The surface this binder covered on its target, a DUF4649 domain-containing protein from Enterococcus, was a mix of helix and loop, with aromatic side chains lying beside acidic ones and exposed backbone. The binder was a 92-residue helical miniprotein. All the structures and outcomes described here came from computation, and none was measured in an experiment.

The target sequence: MLEIHYVKNGSKETAQYEDAKAFLASQYLEVPPFQDHYLVEEARLDGTVLELPEATIGGLFHFLTTQTK

The starting binder: SLSRADMERLREIYRELERLFRIARREGGASEELYRRALESLRRLLRIPGLPEEARQRARRALARARAGELDFEQLVGFQKRQIAFAMRQAQ

Here is the predicted structure of the unmutated complex.
């Protein structure tokens, strides 16, 4: 379970994905559901808080593409 | 599958996209020239023989959307960088 707490236009929102692969698949789309500049307040993968060097959707994408095989 | 030459082409495209984005940020927005260069970059991506089929199909749809005026500069650049990441990840 990937849980993402993010800010969209000043509003705090939450999205859930079964795993990191599902989130990555959504962002590979030509018009993905999240913009790269959305702030990420917290992301949890299987209950573990991810330590993001860059706390944005773009930073989360990069983290997950470089961390997972 | 990606050949060594394909990987080099992907890296060149990635570097070009980063250059275009930096120029747009410095200038406070994307000019028509920068957009045109980002479209040319997308056409180069489509010409890579070893590009994974999933990325190729997404890129064809993105090109159609861009021609229809449906993608702005940031979307066009970000999309391509994500396809390159996808392709590189599959090659590992």
């Amino acid at each position: 379970m990937l849980e993402i707490h993010y800010v969209k236009n000043g509003s705090k929102e939450t999205a859930q994905y079964e795993d990191a692969k599902a989130f990555l698949a959504s962002q590979y789309l030509e018009v993905p559901p999240f913009q790269d500049h959305y702030l990420v307040e917290e992301a949890r993968l299987d209950g573990t808080v991810l330590e993001l060097p860059e706390a944005t959707i773009g930073g989360l994408f990069h983290f997950l593409t470089t961390q997972t095989k | 599958s990606l050949s060594r030459a394909d990987m080099e082409r992907l890296r060149e495209i990635y570097r070009e996209l980063e250059r275009l984005f930096r120029i747009a940020r410095r200038e406070g927005g994307a000019s028509e020239e920068l957009y045109r260069r980002a479209l040319e970059s997308l056409r180069r991506l489509l010409r890579i023989p070893g590009l994974p089929e999933e990325a190729r199909q997404r890129a064809r749809r993105a090109l159609a959307r861009a021609r229809a005026g449906e993608l702005d500069f940031e979307q066009l650049v970000g999309f391509q960088k994500r396809q390159i990441a996808f392709a590189m990840r599959q090659a590992q």

The binder's third helix lay along the target's Y28, E30 and V31, while its fourth ran from the target's 27–30 stretch past F61 to T68 and K69. Each design was built on the current lead, initially the starting binder, and compared with it.

The first design was E74D/R89V. E74 had no steady hold on the target, whereas R89 lay against the target's T68 and K69 and hydrogen-bonded to both. The pair weakened predicted binding, leaving no reliable pose. Valine's side chain cannot form hydrogen bonds, which may have mattered in this setting.

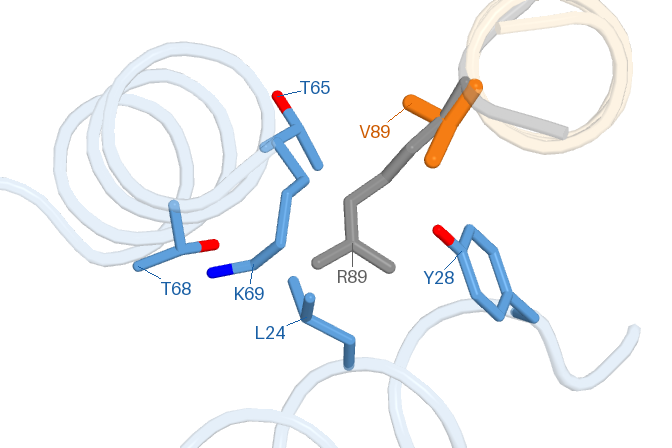
R89V near the target's T65, T68 and K69, with the old side chain gray, the new one orange and target residues blue. The close-ups each come from a single predicted structure, whose polar contacts are dashed; the text counts only contacts that most of the models share.

Next came R58L/L71V/R82P. R58 rested on the target's Y28, and L71, in a loop, grazed E30 and V31. R82 touched the target's Q27 and F61, bonded to the Q27 backbone and formed a salt bridge with D36. Predicted binding deteriorated, and the binder could not be placed with confidence. Proline was a plausible culprit, since it removes the charge and tends to disrupt a helix.

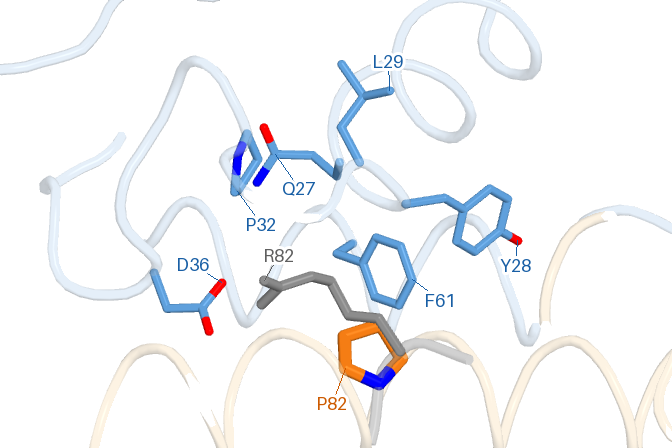
R82P overlaid on the lead's pose, near the target's Q27, D36 and F61.

R58K/A62G changed the arginine on the target's Y28 and an alanine that brushed E30. This variant was predicted to associate less readily than the current lead, with no clear docking position. Lysine keeps the charge but lacks arginine's flat tip for lying against a ring, and glycine may have loosened the helix.

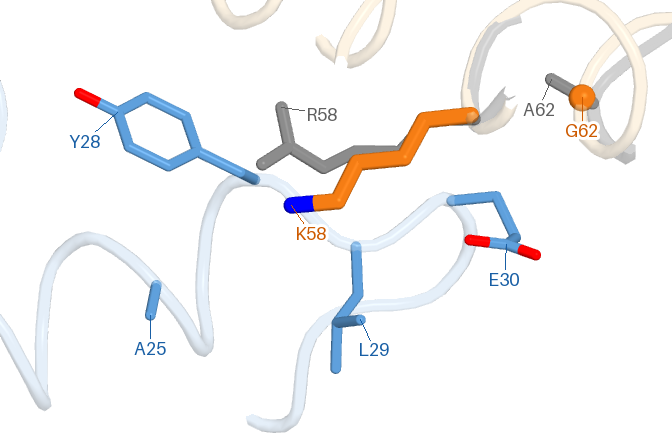
R58K/A62G overlaid on the lead's pose, beside the target's Y28 and E30.

R58E/R61K/A85G altered the Y28 contact, the binder's salt bridge from R61 to the target's E30, and an alanine nestled against the target's F61. The takeaway was poorer predicted binding, without a dependable pose. Placing a glutamate near the acidic E30 could have contributed, as could trimming the alanine.

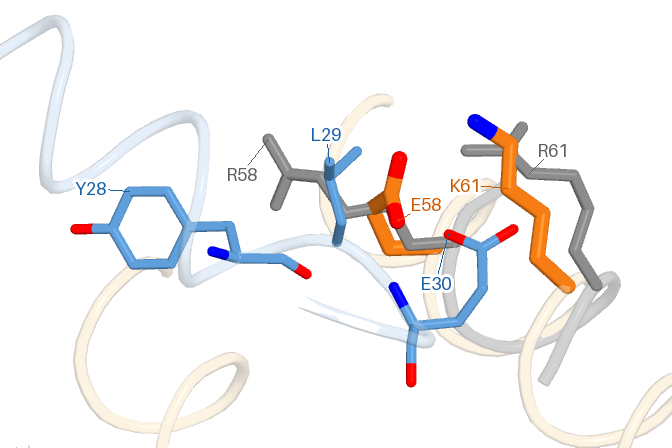
R61K and R58E overlaid on the lead's pose, beside the target's Y28, L29 and E30.

A62G/R82E/R89Q replaced the alanine near the target's E30 and the arginines that reached D36 and T68/K69. The mutations weakened modelled binding, and no convincing complex emerged. R82E probably turned attraction to D36 into repulsion, though its share could not be separated from the others.

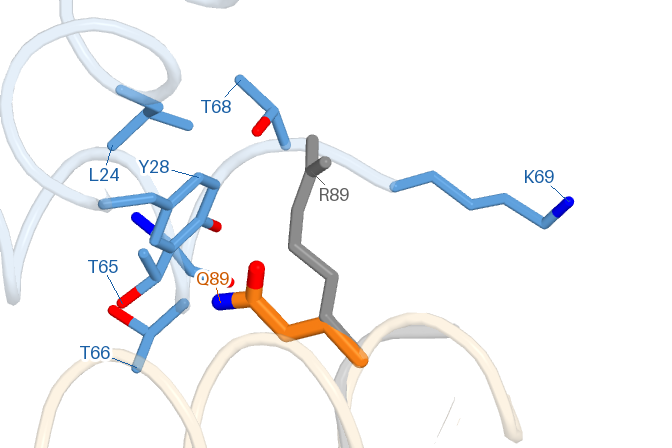
R89Q overlaid on the lead's pose, near the target's T65, T68 and K69.

R58L/R61S exchanged the arginines facing the target's Y28 and E30. Predicted binding fell, and the placement became uncertain. Removing positive charge at both positions, with shorter side chains in its place, may have left this acidic loop poorly matched.

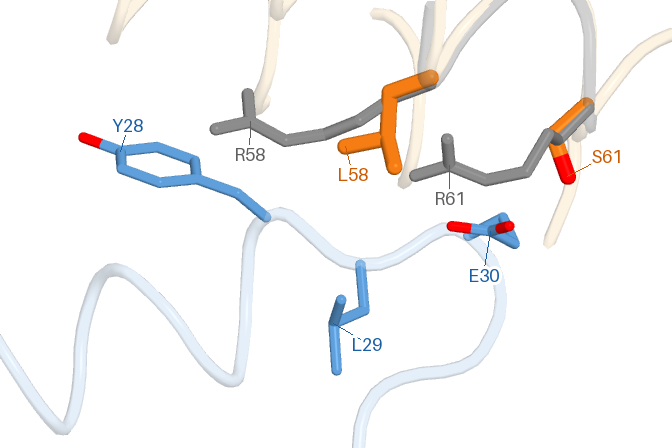
R58L/R61S overlaid on the lead's pose, beside the target's Y28, L29 and E30.

F79N/Q83L/R89Y worked along the fourth helix, where F79 covered the target's L29 and E30, Q83 hydrogen-bonded to the Y28 backbone, and R89 held T68 and K69. The variant was expected to associate less readily, and its pose was unreliable. Asparagine offers little nonpolar surface and leucine cannot reproduce glutamine's bond, so either might have hurt.

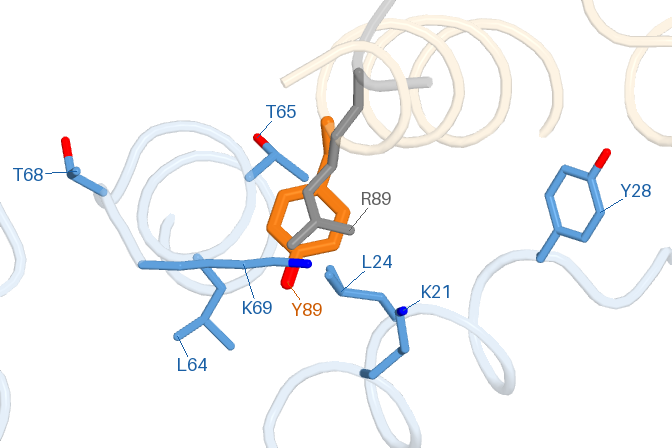
R89Y among the target's L24, Y28, T65, T68 and K69.

A62F/R65S/R82E enlarged the alanine near the target's E30, shortened an arginine lying on E30 and V31, and reversed the charge facing D36. The prediction was again for weaker binding, with no settled arrangement. Repulsion from D36 was once more a suspect, along with crowding by the phenylalanine.

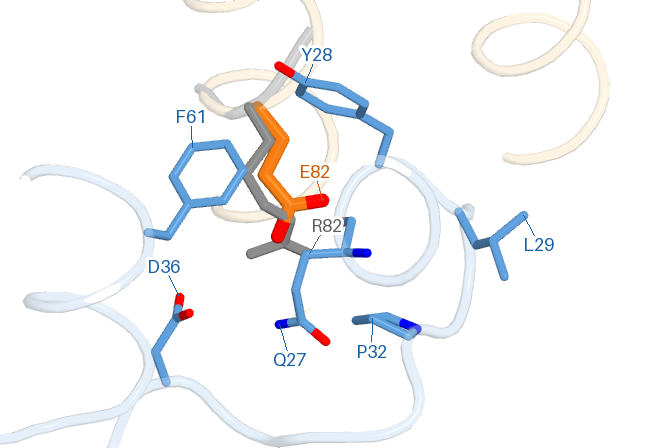
R82E overlaid on the lead's pose, near the target's Q27, D36 and F61.

Q75E/R89V paired a change at a glutamine skimming the target's V31 with replacement of the arginine on T68 and K69. It weakened predicted binding and gave no trustworthy pose. Both designs containing R89V had now fallen behind, suggesting that the starting binder relied on that arginine, although neither tested it alone.

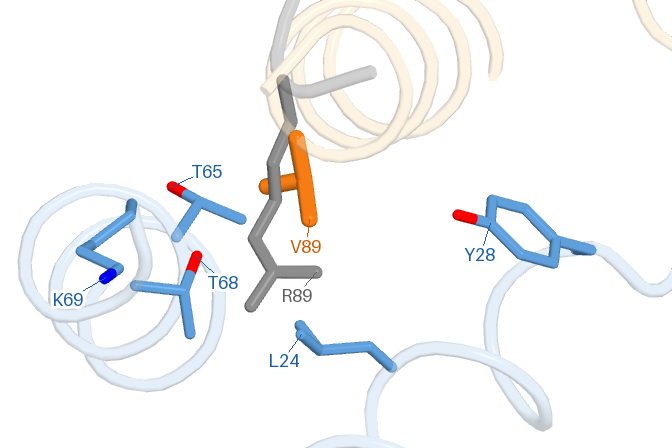
R89V near the target's L24, T65, T68 and K69.

R9A/R65M changed a first-helix arginine with no steady target contact and the arginine lying on the target's E30 and V31. Predicted binding improved, and this became the current lead. M65 still rested on E30, while A9 stayed off the interface. The binder's R65 had formed no salt bridge, so methionine's long, nonpolar chain may have been enough, but the contacts did not explain the gain.

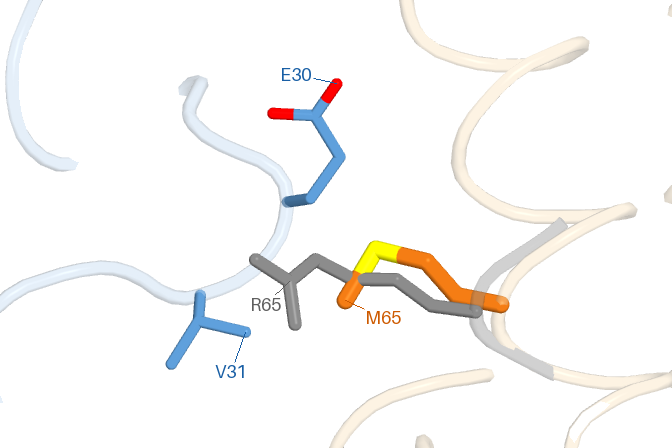
R65M beside the target's E30 and V31.

M7R/L39E/L71M changed two positions away from the interface and the loop leucine grazing the target's E30 and V31. The variant was predicted to associate about as readily as the current lead, so it was set aside. M71 only brushed E30, R7 and E39 made no lasting contact, and the binder's M65 picked up V31. These peripheral changes apparently mattered little overall.

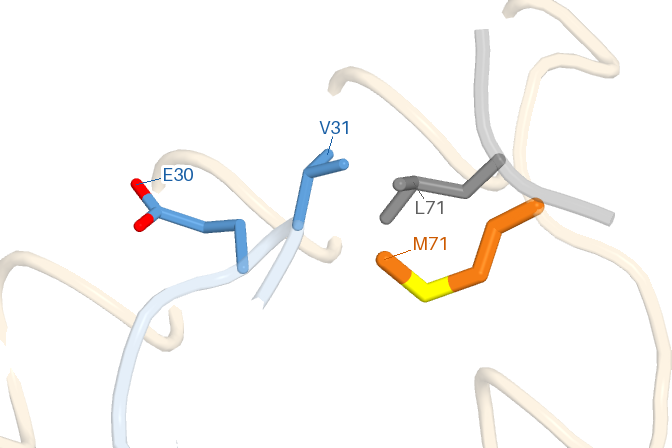
L71M beside the target's E30 and V31.

R58D/R82Q/R89L removed the arginines on the target's Y28, on Q27, D36 and F61, and on T65, T68 and K69. The upshot was a steep drop in predicted binding, with no credible pose. Glutamine cannot form a salt bridge with D36, and aspartate would bring negative charge close to E30, so there were several possible causes.

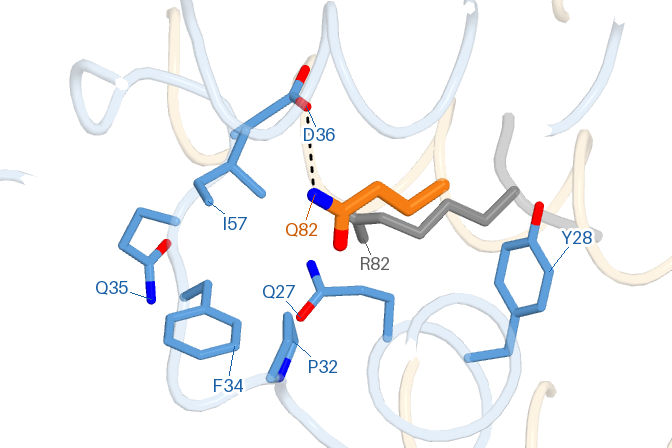
R82Q near the target's Q27, P32 and D36.

R61N/L71M/Q80V replaced the arginine salt-bridged to the target's E30, the leucine at the interface's edge and a glutamine with no steady contact. The combination strengthened predicted binding and became the current lead. N61 lay against E30 and hydrogen-bonded to it, M71 just brushed it, and V80 made no lasting contact. A compact amide seemed able to stand in for the salt bridge, though no single mutation could claim the gain.

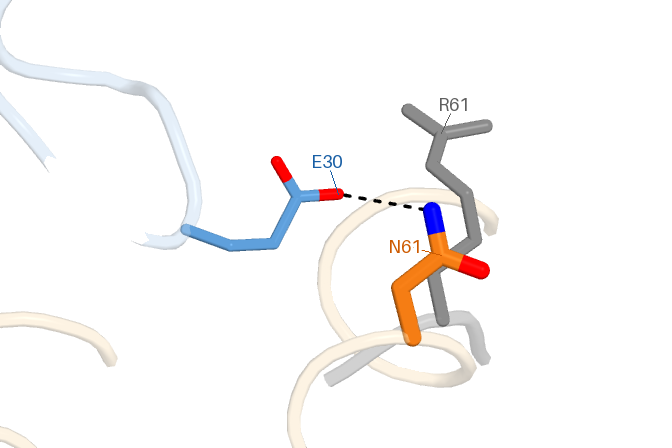
R61N beside the target's E30.

A62S/A64K/R89V changed the alanine near the target's E30, another off the interface, and R89, which by now touched L24 and K69 and bonded to the backbone of T65, T68 and K69. Modelled binding improved, and all three mutations were carried forward. V89 sat against the target's T65, S62 grazed E30, and K64 made no steady contact. The binder's R58 gained contact with L29, while its M65 left E30. Valine suits threonine's methyl group, but R89V had also appeared in two weaker designs, so its effect probably depended on the surrounding sequence.

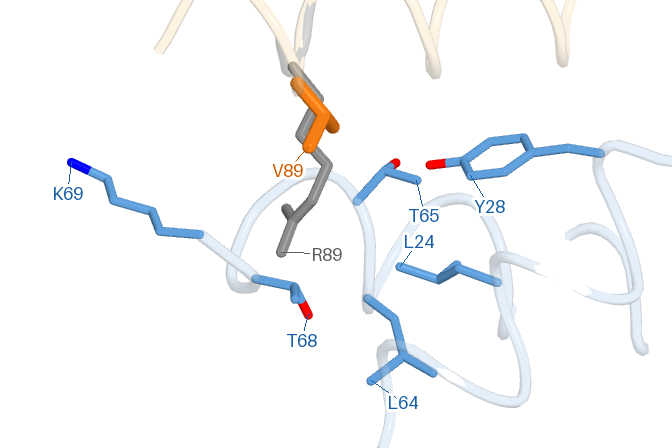
R89V among the target's L24, T65, T68 and K69.

R58K/R82A/F86M altered R58, now spanning the target's Y28, L29 and E30 and bonded to the Y28 backbone, along with the arginine bridging to D36 and a phenylalanine resting on Y28. This variant was predicted to associate far less readily, and it had no well-defined pose. It likely suffered from losing the salt bridge while both side chains lying on Y28 were changed.

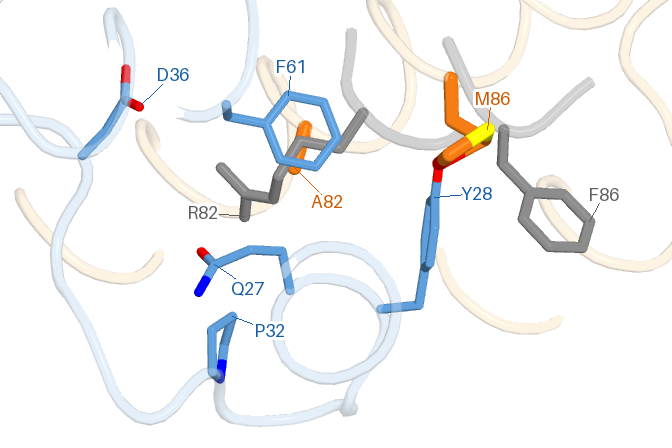
R82A and F86M near the target's Q27, Y28, D36 and F61.

R58Y/N61Q/F86L changed the same pair on the target's Y28 and lengthened the asparagine bonded to E30. The result was much weaker predicted binding, without a reliable placement. R82 was intact here and evidently could not compensate, perhaps because the fit around Y28 and E30 depended on side-chain shape and reach.

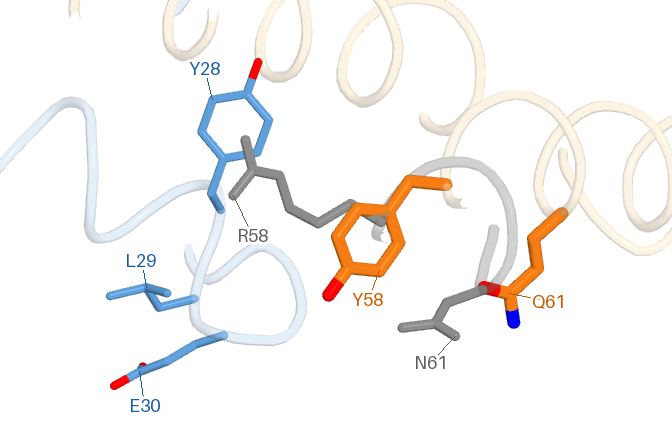
R58Y and N61Q beside the target's Y28, L29 and E30.

The best design overall carried R9A/R61N/A62S/A64K/R65M/L71M/Q80V/R89V. It was predicted to bind far better than the starting binder, with a confidently modelled interface.

Its sequence: SLSRADMEALREIYRELERLFRIARREGGASEELYRRALESLRRLLRIPGLPEEARQRARNSLKMARAGEMDFEQLVGFVKRQIAFAMVQAQ

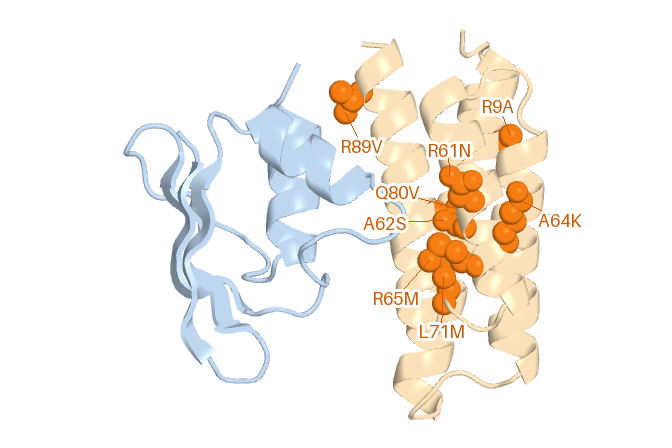
The whole final complex, with the target pale blue, the binder pale orange and side chains that differ from the start as orange spheres.

The predictions favored a binder that kept arginine at 58, lying across the target's Y28, L29 and E30, and at 82, pairing with D36 and bonding to the Q27 backbone. Every design that replaced either fared worse, though always with other mutations alongside. The best model also kept F86 on the target's Y28, Q83 bonded to that residue's backbone, F79 against E30, and the small A85 against the target's F61 and T65.

Elsewhere there was more freedom. Asparagine at binder position 61 gave E30 a neutral hydrogen-bond partner, methionine was accepted at 65, and valine at 89 suited the target's T65, though only in the later background. The predictions argued against acidic residues facing E30 or D36, glycine or proline in the contacting helices, and even conservative-looking swaps around the target's Y28.